The target was a putative amidohydrolase from Fibrobacteraceae, possibly a single domain of the full protein. Its site combined loops around L60–R63, S109–P111, F90–S92 and T129–K133 with strands carrying E88, F114 and R116.

Target sequence: MANAYLIQTEPRPNGIEATFSRVREMVLQANPTAGSLILLPEMFATGFLTNPPTASAEDLTSREAPTPRFLQALADETQCAILGGGIEAFASESLPFCNWTGLFKPGKSTPQAFYRKRHPFADEAKHFTAGTKFASFDWQGFSVSPFICFDLRFPEDFRLARASGASLLTVQAEWPTSRALHFKTLLRARAIENQCYVLACSRAGKAFATSSAFGPNGEELLDADSAEKTFCVNLDVSQVNAARANFPLPLPKIHV

Starting binder, a 92-residue minibinder: VTDADLDQLFYRLRLFALQYGTKADAREMQRIVESDDPDAADKAERLLEKIARRQRGPYRKEAEKSAKDLAEFYREHAEEALAFQRRERAKQ

Predicted complex (target, then binder):
Amino acid sequence: MANAYLIQTEPRPNGIEATFSRVREMVLQANPTAGSLILLPEMFATGFLTNPPTASAEDLTSREAPTPRFLQALADETQCAILGGGIEAFASESLPFCNWTGLFKPGKSTPQAFYRKRHPFADEAKHFTAGTKFASFDWQGFSVSPFICFDLRFPEDFRLARASGASLLTVQAEWPTSRALHFKTLLRARAIENQCYVLACSRAGKAFATSSAFGPNGEELLDADSAEKTFCVNLDVSQVNAARANFPLPLPKIHV
Amino acid sequence: VTDADLDQLFYRLRLFALQYGTKADAREMQRIVESDDPDAADKAERLLEKIARRQRGPYRKEAEKSAKDLAEFYREHAEEALAFQRRERAKQ
């Protein structure tokens, strides 16, 4: 049994440091067991920014970049793995940003996994370079593959992760309420068709679809509201194994 | 060159392998930068070049530039980098 915590938070209007303080408060109040996984929303510190976010982008090659520094400090303090990210300054002439998430583990000097959103959305695509890689990491017997928001509309990416051994798929998002039906439906479909747990961590507020969790047979594991709060979900890798034994799925051939 | 500059070098080497390389590349870079190996700078340069050559599109140019800059700085300061790592290990 493994615990994952979904930090459904909203960025503070007076800057990222206030958001960092609030996230820390929420996590400490949840009192997560050491070794747990903590998920944050897409661009959790700033909210989703698509109009060139030059002032909010961070040089990740600097040890002084505030978001990685905060996430690493939180991992160290809680003894938990933290999956969170934001806006990367990227040295491309025309597409100078990347939307990213990374894994921060206790006692490490760098992130232990790194993922750039592969499918920038609408106006985001005007300024953000699309990622070209998948990421995976091991956690509590799961092989975890992280994804970001609009990536959810691309089932082929999730299938490739399954074919590569994934048993837990995560989605960090800021998804509008007007398409909340799509969000929940697609998340459940990804869990069913790939026989994986699926966890989604969303931004708080009535304007956004809520955080969600589904088991490998599509079981809904979380009935979240839109309030700013932390949700805890218990995961059991044996449920993935049982689902796959009960309904064996031919895996696709990987053509790369 | 300062200890802060060398710490930044090692951070950037590990981050490069994580952002552009495979999981195996990231583990190998970590092993190289933590080693007591006088050839560590040469080994890092070879790994940086290997990773950069595998990139495509806009990532290739950025990876090649970063790899070149990191390799050059490490090579220019290889003795200081080795001494720095020896001091960091002695603190354990």

The binder's helix 1 ran from target R63 across to F114 and K133, while helix 4 lay against target F90 and the T129 loop. All structures and outcomes here were computed, with no assay behind them. Each design added mutations to the best binder so far, the template, and was compared with it.

Think of the first design, Q8D with Y11F, as a large downgrade to predicted binding. On helix 1, Q8 had hydrogen-bonded to the backbone of target T61 and R63, which the shorter aspartate only grazed. F11 still lay against target T61, R63 and T110, but lacked the tyrosine's hydrogen bond to the L60 backbone and its contact with S109. A new salt bridge from binder K23 to target D138 evidently could not compensate.

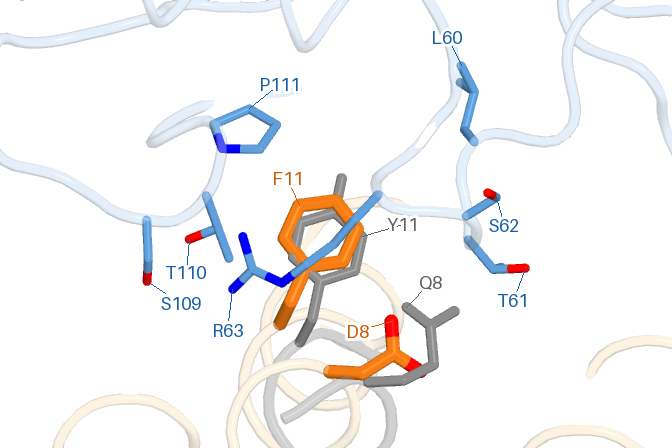
Y11F and Q8D beside target L60–R63 and S109–P111, with old side chains gray, new ones orange and target residues blue. Each close-up shows one of several predicted models, with close polar atoms joined by dashes; only those that persist from model to model count as bonds in the text.

The design with P58V and D69E gave a predicted affinity gain and became the template. In helix 4, P58 had scarcely reached target F90 and T129, whereas valine packed against F90 and S92. Position 69 made no lasting contact either way. Better nonpolar packing at 58 was the likelier cause, though the mutations were not tested apart.

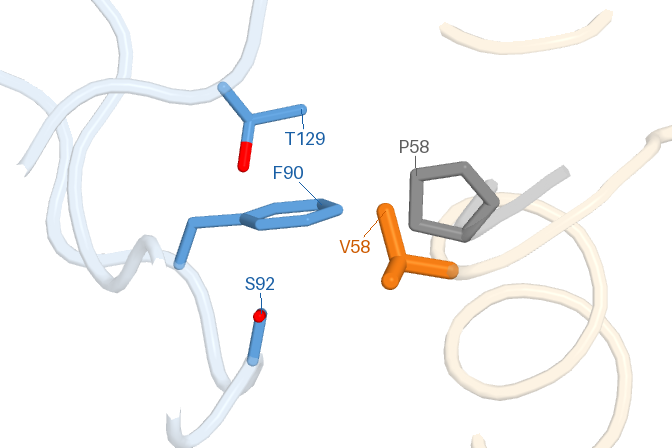
P58V with target F90, S92 and T129.

Where Q19R and E62Y were made, modelled affinity fell sharply. The binder could no longer be placed reliably, so there were no new contacts to read. Q19 had hydrogen-bonded to target E88, rested on F114 and bonded to K133 through its backbone, while binder E62 had lain against target F90 and A91. Either larger replacement might have fitted poorly.

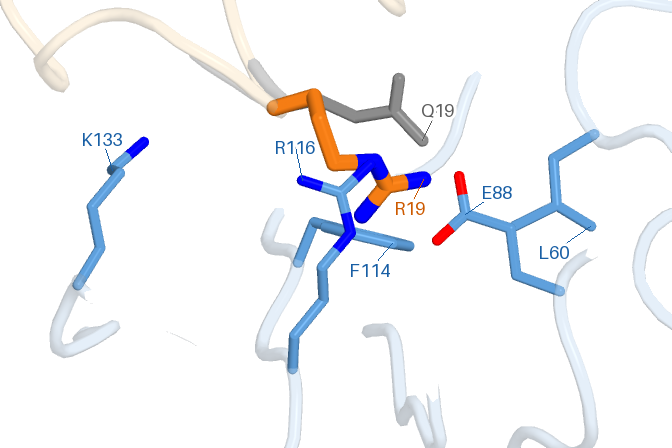
Q19R, laid onto the earlier design's pose, with target E88, F114, R116 and K133.

With L15P and Q19M, predicted binding suffered badly, and no convincing pose emerged. L15 had packed on target L60 and T61 from within helix 1, where proline would be expected to disrupt the backbone. Methionine also lacked the amide that Q19 had offered target E88.

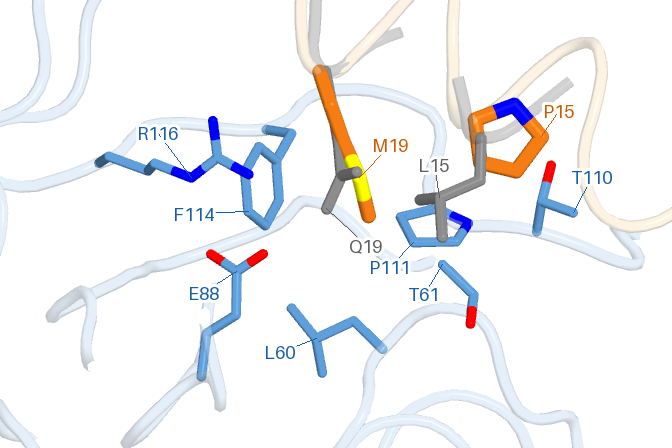
Q19M and L15P among target L60, T61, E88 and F114.

In the Y11S and L15Y design, the computed association was far weaker than in the template, and the binder's position was uncertain. Serine removed the ring that had spanned two target loops, while tyrosine put a bulky, partly polar group where leucine had met target L60 and T61. Either could have unseated the helix.

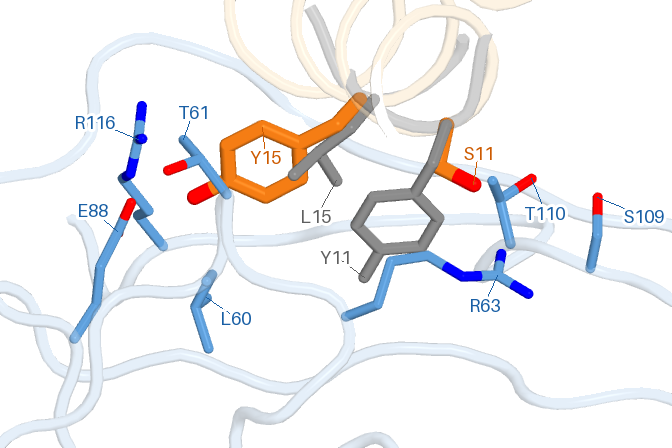
Y11S and L15Y, laid onto the earlier design's pose, with target L60, T61, R63, S109 and T110.

R12H with E62K amounted to a major downgrade in predicted binding, with no dependable pose. R12 had leaned on target T61, and histidine had less reach. E62K reversed a charge beside target F90 and A91, although the glutamate had formed no salt bridge there. The contacts did not explain so large a loss.

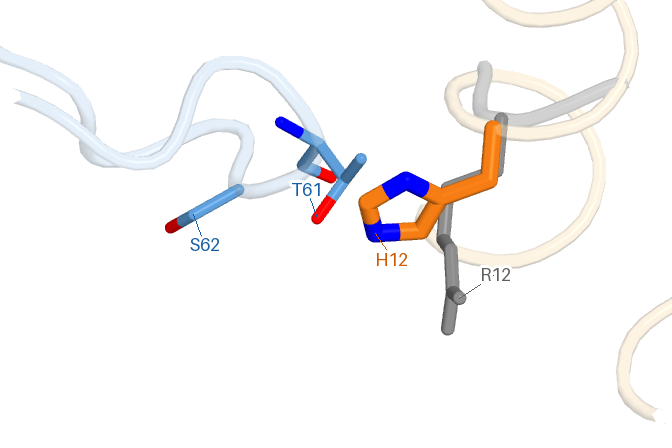
R12H, laid onto the earlier design's pose, beside target T61 and S62.

Y20E with E62V brought a gain in computed affinity, and this design became the template. At the end of helix 1, Y20 had only brushed target F90, R116 and K133, but glutamate formed a salt bridge with R116. V62 kept the packing on target F90 and A91, plausibly suiting that nonpolar patch better than a charged residue. Neither mutation could be credited alone. Binder Y11 meanwhile lost its hydrogen bond to target L60, so that bond appeared dispensable.

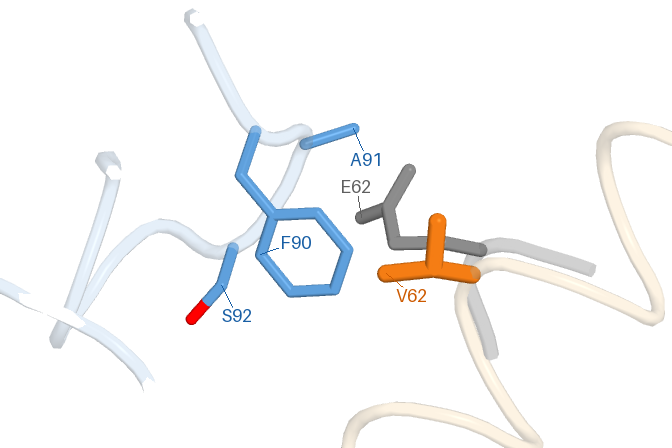
E62V against target F90, A91 and S92.

Where Y11A and R12Q were introduced, predicted affinity dropped steeply and the binder found no settled position. Alanine could hardly cover target T61, R63, S109 and T110 as the tyrosine had, and glutamine shortened the neighbouring side chain that had rested on T61. Much of the grip at this end of helix 1 was probably gone.

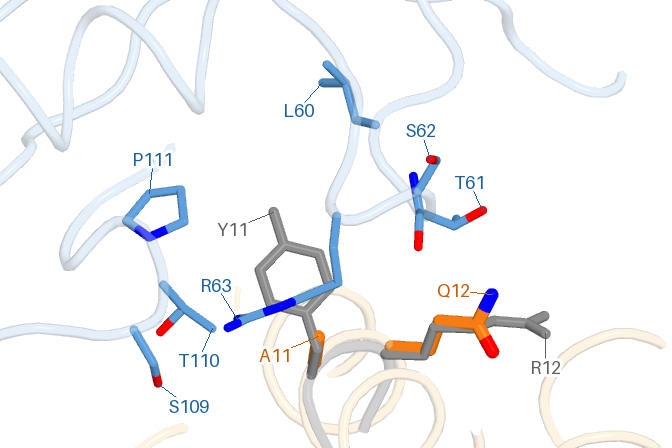
Y11A and R12Q, laid onto the earlier design's pose, with target L60–R63 and S109–P111.

As for Y59H with V62F, modelled binding suffered. H59 kept the hydrogen bond to the backbone of target A130 and the packing on F90 and T129, but lost the tyrosine's packing on R116, A130 and T132. F62 reached no partners beyond valine's, and binder V58 came off target F90. Helix 4 seemed to sit less snugly.

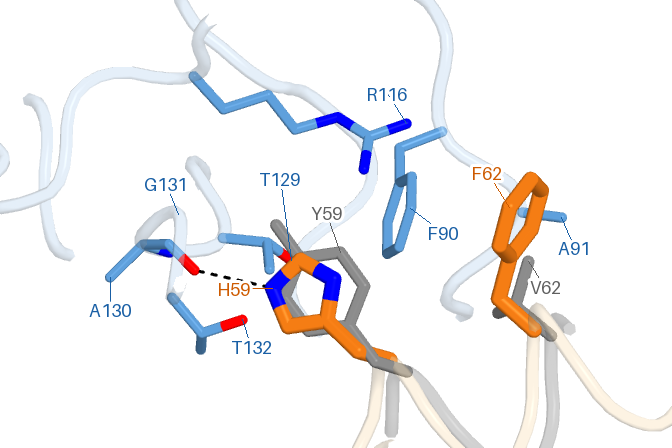
Y59H and V62F with target F90, A91, R116 and T129–T132.

In the design carrying Y11M and L15F, the predicted interaction was much weaker than in the template. M11 held target R63 and T110 but let go of T61 and S109. F15 reached target F114 and kept L60 and P111, yet also left T61. Binder R14 lost target T110 as well. Hydrophobic character alone apparently could not replace the shapes of tyrosine and leucine.

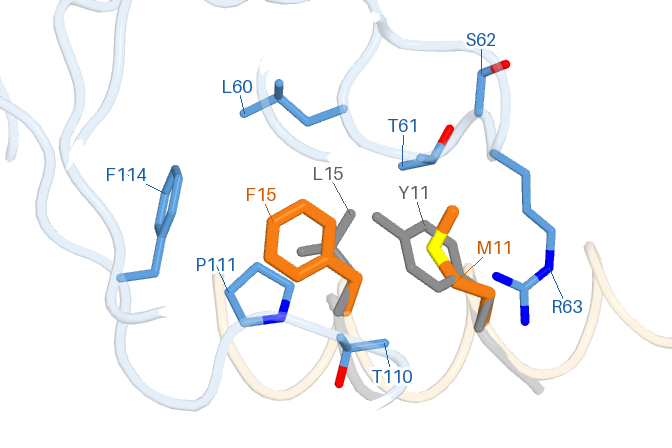
Y11M and L15F among target L60–R63, T110, P111 and F114.

Q8Y with Y59W was a severe downgrade to expected binding. Y8 preserved the hydrogen bond to the backbone of target T61. W59 reached target C98 and kept F90, R116 and T129, but gave up T132 and A130, including the backbone hydrogen bond. Helix 1 gained hydrogen bonds to target L60 and S109 but shed packing, and binder R14 came close to target R63, a probable repulsion between positive charges.

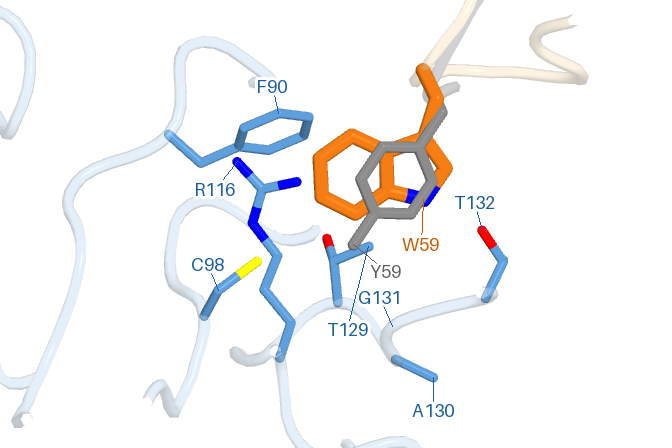
Y59W with target F90, C98, R116 and T129–T132.

The Q19W and V62I design showed a loss of predicted affinity. W19 packed on target L60, T61 and F114 but forfeited the hydrogen bonds to E88 and K133. Binder L15 lost target L60 and T61, as though the indole had displaced it. I62 added a contact with target S92, but any benefit was outweighed.

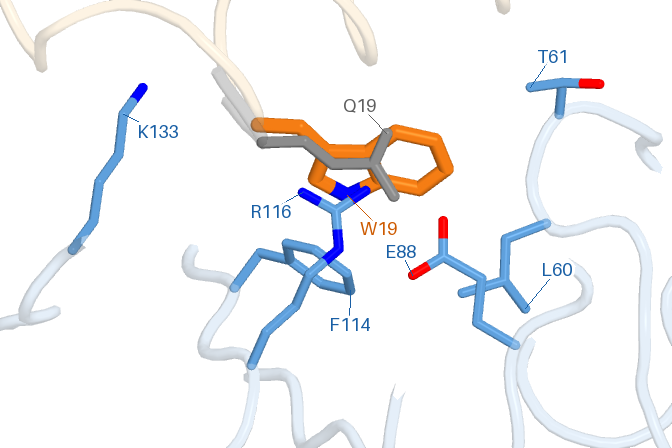
Q19W with target L60, T61, E88, F114 and K133.

Where R12H and Q19W were combined, computed affinity fell a long way. H12 still touched target T61, and W19 packed on L60 and F114, this time keeping the backbone bond to K133. Both tryptophan designs lost the bond to target E88 and binder L15's contact with L60, suggesting that position 19 favored a modest polar side chain. Binder V58 also slipped off target F90.

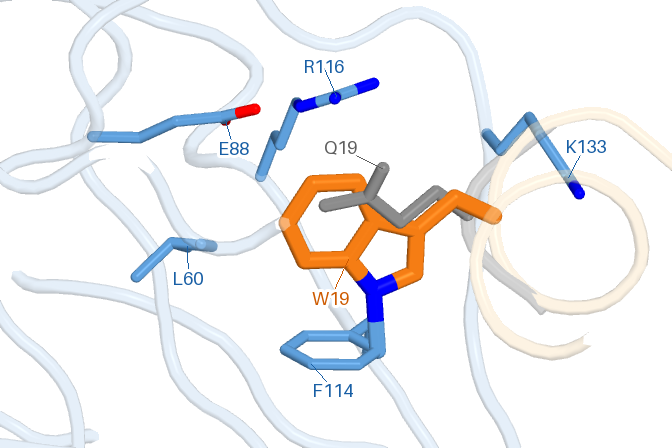
Q19W with target L60, E88, F114, R116 and K133.

With D7E and E20D, predicted binding was essentially unaffected, and the template stayed. E7 kept the salt bridge to target R63 and added packing against it. D20 kept the bridge to target R116 and made a backbone hydrogen bond to K133. Charge seemed to matter more than length at these positions.

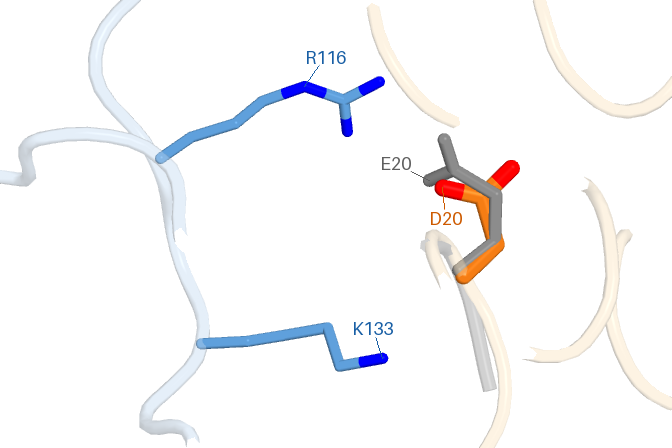
E20D beside target R116 and K133.

The best design overall carried Y20E, P58V, E62V and D69E. It was predicted to bind better than the starting binder, with a confidently modelled interface.

Final sequence: VTDADLDQLFYRLRLFALQEGTKADAREMQRIVESDDPDAADKAERLLEKIARRQRGVYRKVAEKSAKELAEFYREHAEEALAFQRRERAKQ

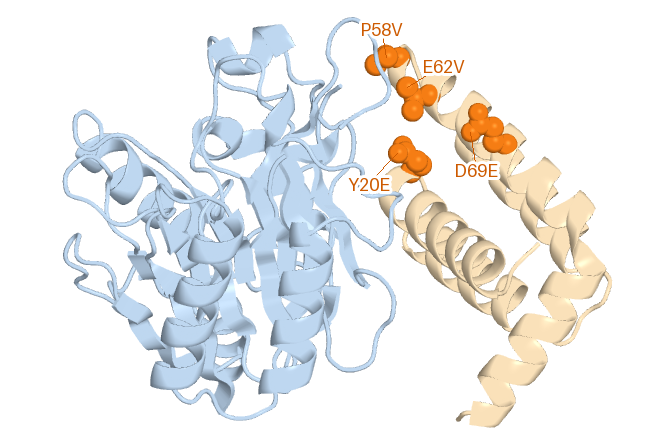
The final complex, with the target pale blue, the binder pale orange and side chains that differ from the start as orange spheres.

Since mutations always came in pairs, preferences at single positions remained inferences. On helix 1, the predictions favored acids at 7 and 20, facing target R63 and R116, and glutamines at 8 and 19, hydrogen-bonding to the T61 backbone and E88. Between them, Y11 and L15 bridged the target's L60 and T110 loops, flanked by R12 and R14, while L18, never varied, covered target P111–F114. On helix 4, they favored tyrosine at 59 against the target's T129 loop, with small nonpolar valines at 58 and 62 around F90. They argued against replacing either tyrosine, putting proline within helix 1, or adding aromatic bulk at 15, 19 or 62.